Side-chain swaps in a minibinder for a Medicago truncatula protein

The target was a putative ribonuclease H-like domain-containing protein from Medicago truncatula.

Target sequence: MLELCFIYNTVKLNCDGSSVGTHPCGAIGIVIRDSQFGFLGALSCNIGHATPLEAEFCACMIAIEKAMELGLNNICLETDSLKVVNAFHKIVGIPWQMRVRWHNCIRFCHSIACVCVHIPREGNLVADALARHGQGLSLFFLQWWPAPPSFIQSFLAQDRYGMSSSRLNIR

Starting binder sequence: MSIEELLERAERLIKRLEEKLEKANGEEAKRIREMLSNAEYLYDKAKQKRESEGSGGISEEERREARFTIFVQINLIAMNID

The two are predicted to dock like this:
């Protein structure tokens, strides 16, 4: 049995936010893979001042905006933030600064095949590594990778192993 | 988003930052100056991209990536103003 978000041609976007310190510095990470876990791209970004919640929402919005830029019409958004998933389905609890941008993202998602699902933190390690990398970037700098950078390759391999194990356990 | 829309957004952002800077002091003024410098850089970058879109030396994919990056950075500055 395949997960619904892995039906053929679904593109998977994993997103994670990072917020550190008492004058919190925010960053985000996003990895994009096809339904066979083929790498399509990765993104790290320093987002400036952001609370943990703001970083998580920002990661999801940038993931949706990147999906829009890539012209994707069948996506699965994965996050380890229940607040983001709940807001995606109910449009509540959104920081006021983000409401217009979030609404635009949701309108795009409604115009395509899109689902948003919660995953455990342990299943979001690629995006987490990318978010941590974003903490080291210059303010507002966005780094895009069309091929996997070395620092995420072991995490990418772990995810492929987990996908293979899931398929073997589908009986 | 078109390059013209990005230029308009960057220009509005610059004006917002200039207004905030006029009323700011100390650490807040330093923070706003840094954001203003970034917004002005993004305006110039978008203007450069508008001029180069007809040159044919860059793939459509590269052009889309550049516009996306500018779009994200403009939005990040806007989020950080308040």
């Amino acid at each position: 049995m395949l997960e619904l978000c892995f039906i053929y041609n679904t593109v998977k976007l994993n997103c994670d936010g990072s917020s550190v310190g008492t004058h919190p510095c925010g960053a985000i990470g996003i990895v994009i893979r096809d339904s066979q876990f083929g790498f399509l791209g990765a993104l790290s970004c320093n987002i400036g001042h952001a609370t943990p919640l703001e970083a998580e929402f920002c990661a999801c919005m940038i993931a949706i905006e990147k999906a829009m830029e890539l012209g994707l019409n069948n996506i699965c958004l994965e996050t380890d933030s229940l607040k983001v998933v709940n807001a995606f389905h109910k449009i509540v609890g959104i920081p006021w600064q983000m409401r217009v941008r979030w609404h635009n993202c949701i309108r795009f998602c409604h115009s395509i095949a899109c689902v948003c699902v919660h995953i455990p933190r342990e299943g979001n390690l690629v995006a987490d590594a990318l978010a941590r990398h974003g903490q080291g970037l210059s303010l507002f700098f966005l780094q895009w990778w069309p091929a996997p950078p070395s620092f995420i390759q072991s995490f990418l391999a772990q995810d492929r192993y987990g996908m293979s194990s899931s398929r073997l356990n589908i009986r | 988003m078109s390059i013209e829309e990005l230029l308009e957004r960057a220009e509005r952002l610059i004006k917002r930052l200039e207004e905030k800077l006029e009323k700011a002091n100390g650490e807040e003024a330093k923070r706003i100056r840094e954001m203003l410098s970034n917004a002005e850089y993004l305006y110039d970058k978008a203007k450069q991209k508008r001029e180069s879109e007809g040159s044919g030396g860059i793939s459509e994919e590269e052009r889309r990536e550049a516009r996306f990056t500018i779009f994200v950075q403009i939005n990040l500055i806007a989020m950080n103003i308040d």

Every structure and every change in binding here came from computation, and none was measured.

The first design swapped Asn80Ile in the binder's third helix. Basically, it pushed predicted binding downward. Asn80 had hydrogen-bonded to the backbone of the target's Ile47 and His49 while resting against Gly48 and Phe140. Isoleucine, with no polar group to offer, kept only Phe140, and the binder's Glu34 and Asn38 also lost their contacts. The missing hydrogen bonds were a plausible part of the cost, and Asn80 stayed.

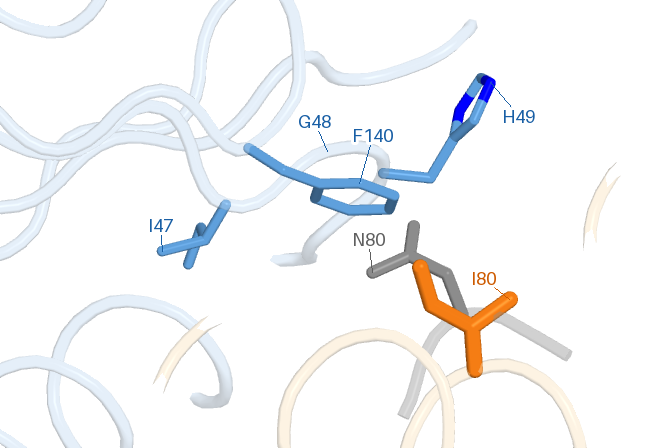
Asn80Ile beside the target's Ile47, Gly48, His49 and Phe140, with the old side chain gray, the new one orange and target residues blue. Each close-up shows one of several predicted models, with close polar atoms joined by dashes; the text goes by what most predictions agree on, which may be fewer bonds.

Next came Tyr41Arg in the binder's second helix. Against the target, this variant was predicted to perform better than the running best. Neither tyrosine nor arginine made steady contact with the target, so the contacts did not explain the gain. Arg41 was carried forward.

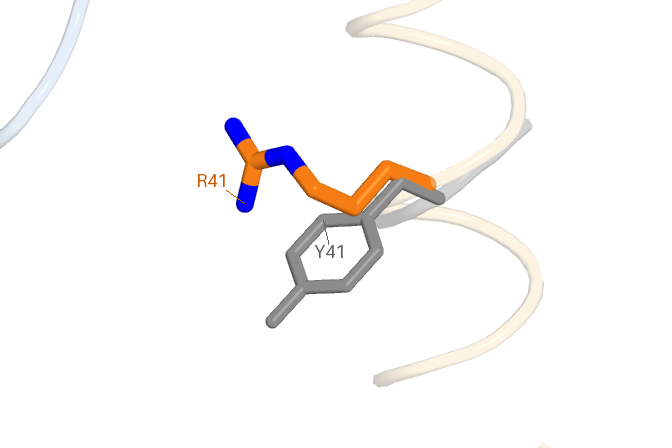
Tyr41Arg, with no target residue close enough to be drawn.

Met35Ile and Arg63Ser were tried together. The computed verdict was a gain. In the binder's second helix, isoleucine lay against the target's Phe140 as methionine had, while position 63, in the third, had no lasting target contact before or after. The contacts showed no cause, and neither swap could take the credit alone. Both joined the running best.

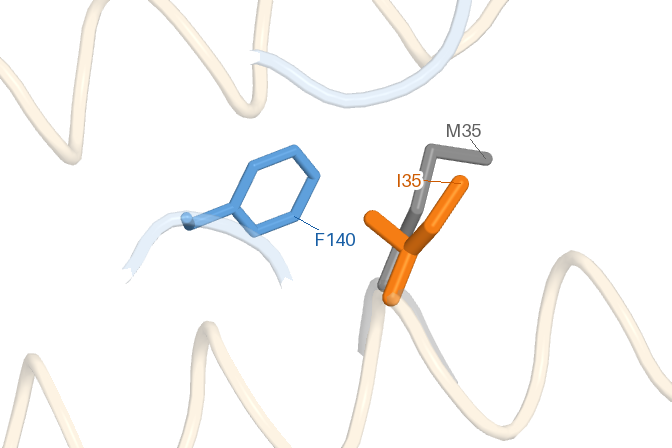
Met35Ile beside the target's Phe140.

Ile35Leu then revisited one of those positions. It pushed predicted binding essentially nowhere. Leucine kept the contact with the target's Phe140, suggesting that either hydrophobic shape suited that ring. Elsewhere, the binder's Arg64 traded its hydrogen bond to the target's Glu69 backbone for simple contact. Ile35 remained.

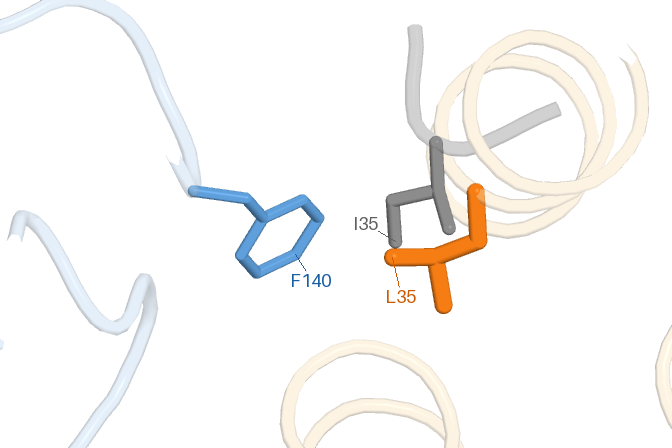
Ile35Leu beside the target's Phe140.

The Asn80Arg variant performed far worse than the running best in the prediction. Arginine still hydrogen-bonded to the backbone of the target's Ile47 and His49 and still met Phe140, but it lost Gly48, and the binder's Arg64 lost its bond to Glu69. Hydrogen bonding alone was evidently not enough, perhaps because a long, charged side chain fitted this spot poorly. The swap was dropped.

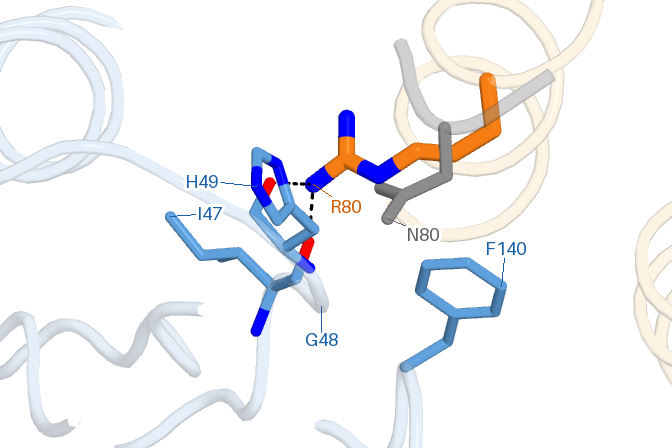
Asn80Arg with the target's Ile47, Gly48, His49 and Phe140.

For Phe68Trp with Asn80His, the modelled verdict was a loss. In the binder's third helix, Phe68 had lain against the target's Leu43, Glu65, Lys66, Glu69 and Leu142. The larger tryptophan kept these, reached Ile62 and hydrogen-bonded to the backbone of the target's Glu65. Histidine preserved the bonds of Asn80. The richer contacts did not account for the loss, and neither swap was kept.

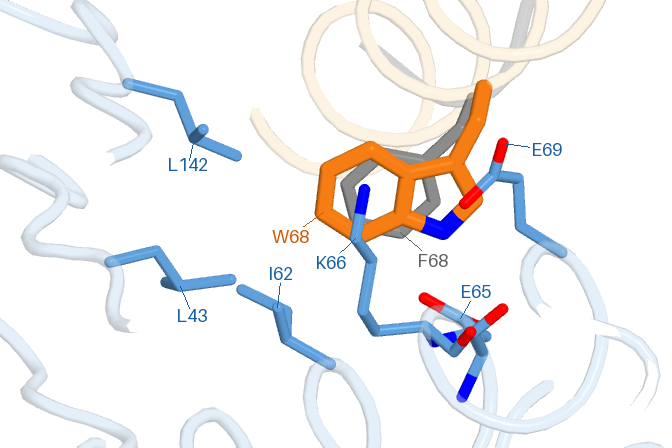
Phe68Trp among the target's Leu43, Ile62, Glu65, Lys66, Glu69 and Leu142.

Glu61Met, in the binder's third helix, left predicted binding basically where it was. Glutamate had only grazed the target's Glu69, and methionine did the same. Removing a negative charge this peripheral seemed to matter little, and the running best stood.

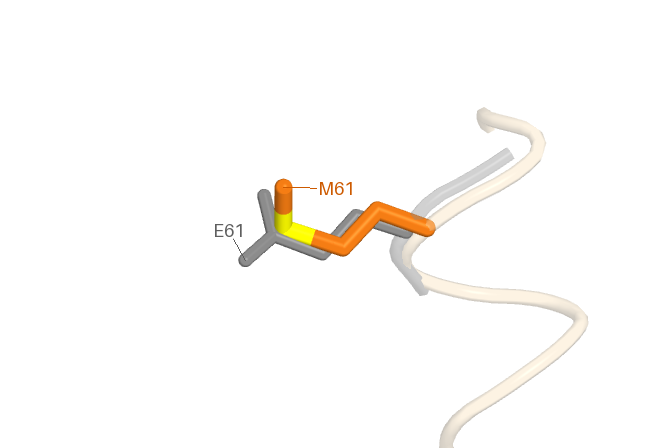
Glu61Met, with no target residue near enough to be shown.

A design combining Ile35Lys and Glu65Arg on the binder was predicted to fare far worse than the running best. Lysine only brushed the target's Phe140, where isoleucine had sat firmly. The binder's Glu65, in the third helix, had made a backbone hydrogen bond with the target's Glu69, whereas arginine leaned on Trp144. Either the weakened hydrophobic contact or the charge reversal could have been responsible, and both swaps were discarded.

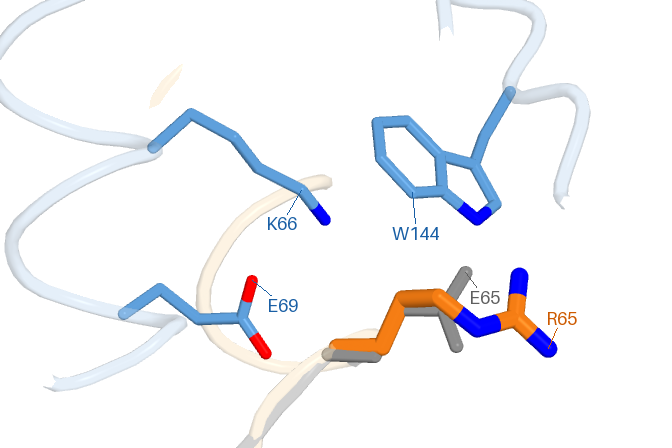
The binder's Glu65Arg with the target's Lys66, Glu69 and Trp144.

Gln73Glu came paired with Asn80Gln, both in the binder's third helix. The predicted verdict was a loss. Gln73 had hydrogen-bonded to the backbone of the target's Phe140, while glutamate merely skimmed Phe140, Phe141 and Leu142. The glutamine at 80, a carbon longer than asparagine, kept the bonds to Ile47 and His49 but lost Gly48. The new charge or the extra length might have hurt, and the pair was set aside.

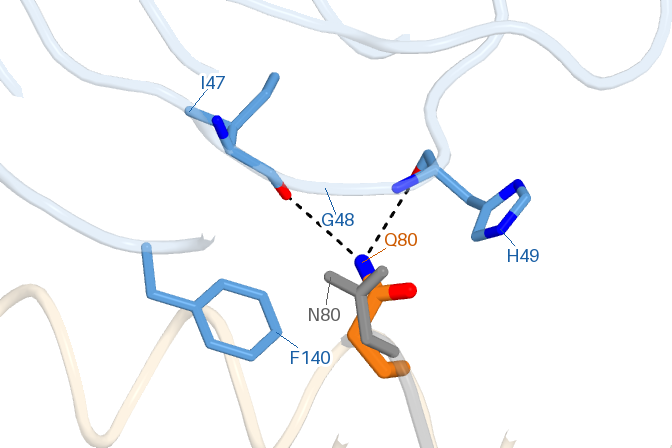
Asn80Gln near the target's Ile47, Gly48, His49 and Phe140.

Asn38Ile, in the binder's second helix, basically moved computed binding nowhere. Asparagine had rested on the target's Phe140, and isoleucine touched the neighbouring loop residue Leu139 as well. The added hydrophobic contact brought no clear benefit, so Asn38 stayed.

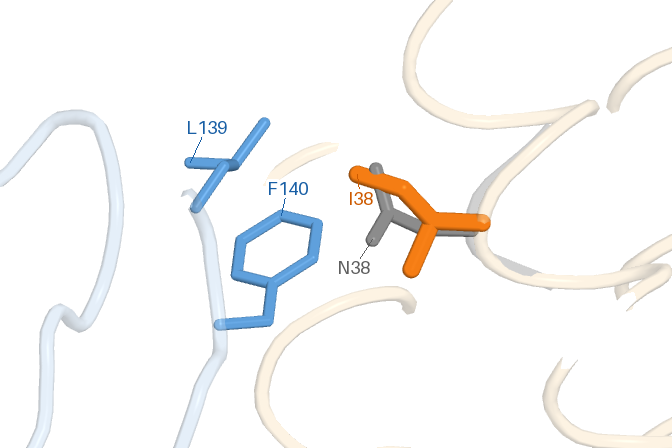
Asn38Ile beside the target's Leu139 and Phe140.

The Gln73Thr variant was predicted to perform on par with the running best. The shorter threonine gave up the hydrogen bond to the target's Phe140 backbone and hardly reached that residue. This implied that the bond was dispensable, though the swap offered no advantage and was not kept.

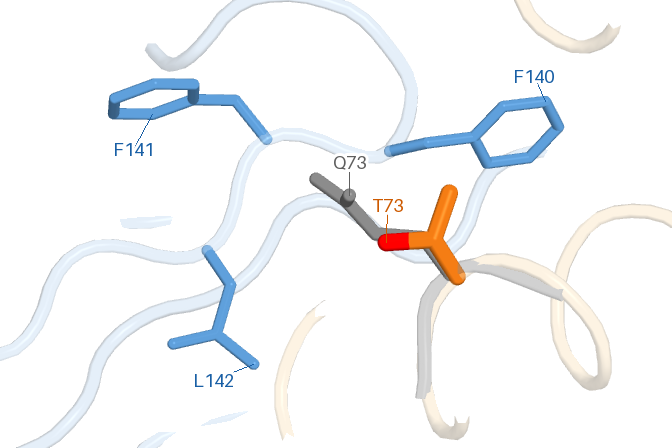
Gln73Thr near the target's Phe140, Phe141 and Leu142.

Gln73Ile was then tried with Leu76Met, and the computed verdict was neutral. Isoleucine, like threonine, lost the backbone bond and only grazed the target's Phe140. Leu76, in the binder's third helix, had touched the target's Ile47 and Phe140, and the flexible methionine extended to Cys45 too. The pair appeared to be tolerated, and the running best was unchanged.

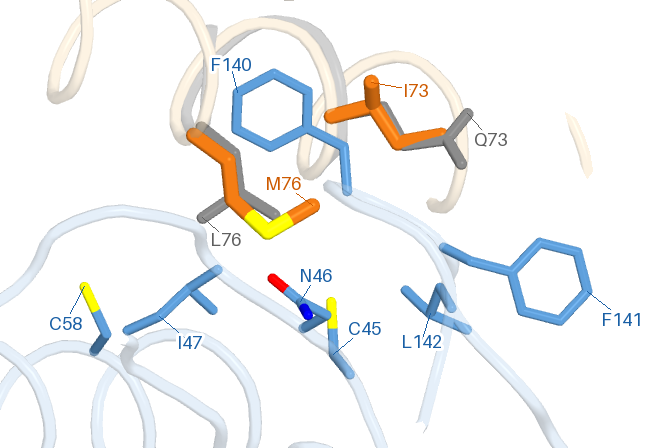
Leu76Met and Gln73Ile with target residues including Cys45, Ile47 and Phe140.

Together, Met79Leu and Asn80Phe pushed predicted binding downward. The binder's Met79 had made only glancing contact with the target's Ile47, His49 and Met98, and leucine settled against Gln97 and Met98. Phenylalanine at 80, bulky and unable to replace asparagine's hydrogen bonds, held no steady contact at all. That made it the likelier culprit, though the swaps were not separated. Neither was retained.

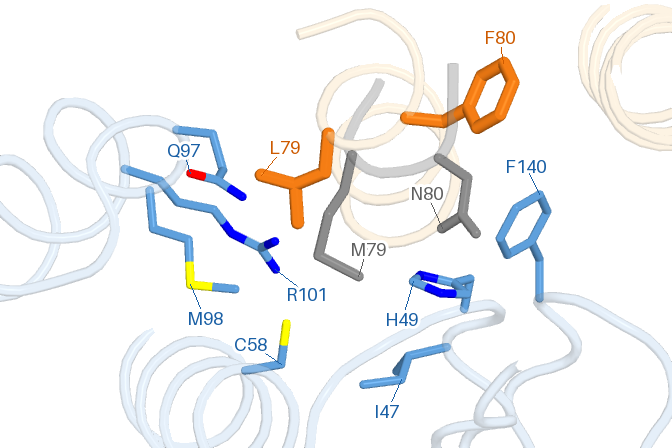
Met79Leu and Asn80Phe with target residues including Ile47, His49, Gln97, Met98 and Phe140.

With Ile77Asp in its third helix, the binder performed far worse than the running best in the model. Aspartate still touched the target's Phe140, as isoleucine had, but the binder's Ile35 lost Phe140 and its Phe68 lost Leu142. A negative charge beside the aromatic ring probably disrupted the hydrophobic packing around it. Ile77 stayed.

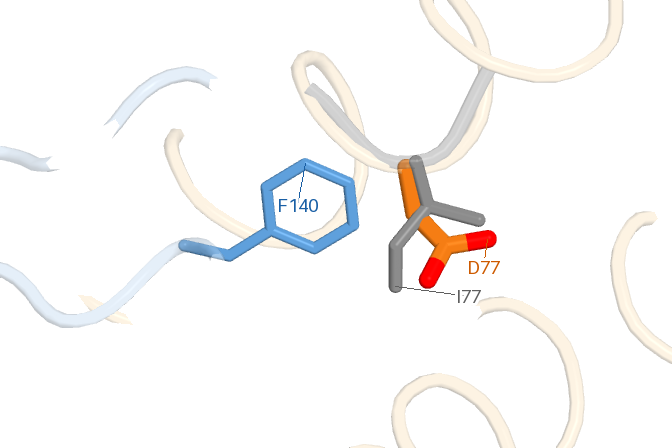
Ile77Asp beside the target's Phe140.

For Arg64Lys with Gln73Tyr, the predicted verdict was a loss. Lysine kept the positive charge in the binder's third helix but lacked arginine's hydrogen bond to the target's Glu69 backbone. Tyrosine lay against the target's Phe140 in place of glutamine's bond. Since position 73 had shed that bond harmlessly before, the lysine or the tyrosine's bulk seemed a likelier cause. Both were dropped.

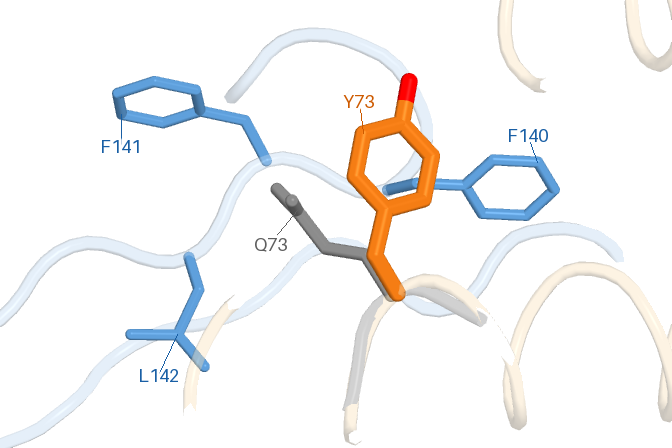
Gln73Tyr near the target's Phe140, Phe141 and Leu142.

Leu76Ala basically left modelled binding level. Even the small alanine touched the target's Ile47 and Phe140, while the binder's Met79 gained contact with Cys58 and its Asn80 with His49. Those neighbours may have compensated, and size at 76 seemed not to be critical. Leu76 remained.

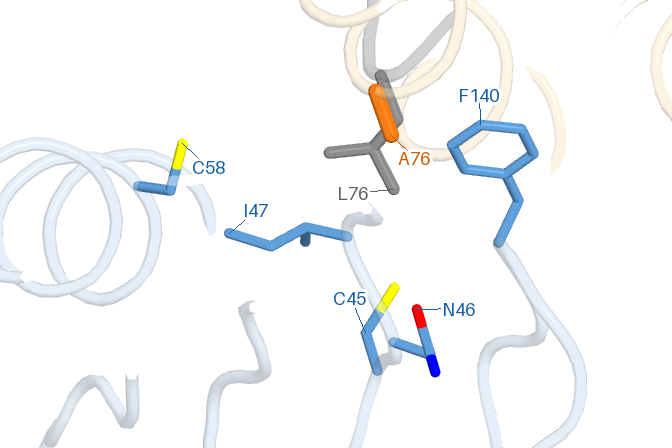
Leu76Ala with target residues including Cys45, Ile47, Cys58 and Phe140.

The variant carrying Phe68Gln and Asn80Gln was predicted to perform far worse than the running best. Of the broad patch that Phe68 had covered, glutamine kept only the target's Glu69, and the binder's Arg64 lost its backbone bond there. Gln80 preserved asparagine's contacts this time. Losing the aromatic ring probably contributed, although neither swap was tested alone, and the design was not kept.

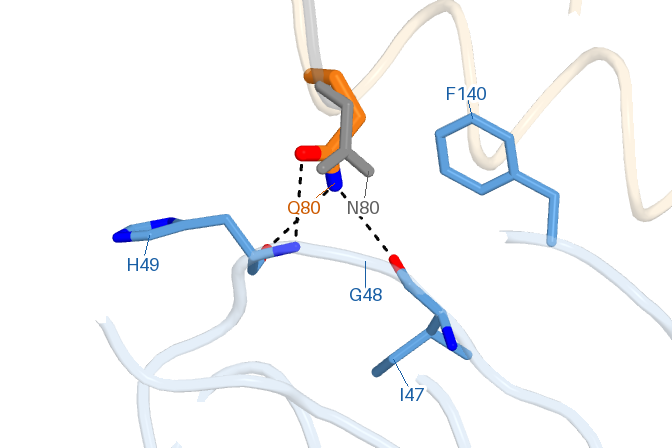
Asn80Gln beside the target's Ile47, Gly48, His49 and Phe140.

The best design overall therefore carried Met35Ile, Tyr41Arg and Arg63Ser. It was predicted to bind far better than the start, with a confidently modelled interface, although its contacts left the improvement largely unexplained.

Final binder sequence: MSIEELLERAERLIKRLEEKLEKANGEEAKRIREILSNAERLYDKAKQKRESEGSGGISEEESREARFTIFVQINLIAMNID

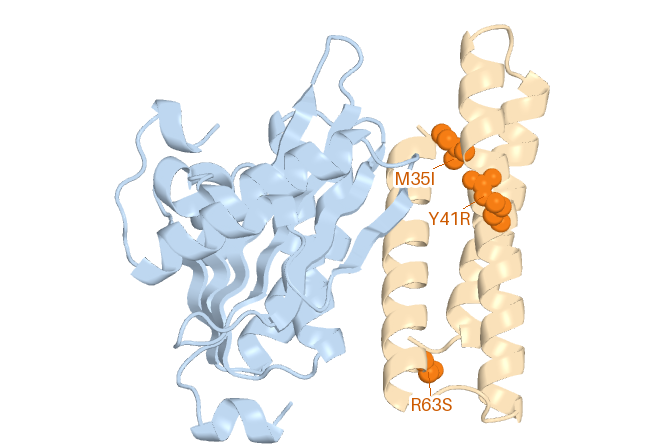
The whole final complex, with the target pale blue, the binder pale orange and the side chains that differ from the start as orange spheres.

For this target, the predictions favored a binder whose third helix carried most of the interface, helped by the second. They favored hydrophobic cover for the target's Phe140, with isoleucine at binder position 77 and isoleucine or leucine at 35. Charge there was best avoided, most clearly at 77. At binder position 80 they favored the compact, polar asparagine, bonded to the backbone of the target's Ile47 and His49. Every design that replaced it fell behind, even when those bonds survived.

On evidence from paired swaps only, they also favored keeping the binder's Phe68 against the patch around the target's Leu43, Lys66 and Leu142, and its Arg64 and Glu65 near the target's Glu69. The binder's Phe71, Val72 and Asn75 made contacts but went untested. Positions 38, 61, 73 and 76 tolerated some variety, though extra contact at 38 or 76 earned nothing. Away from the contact surface, the predictions favored Arg41 and, in company with Ile35, Ser63.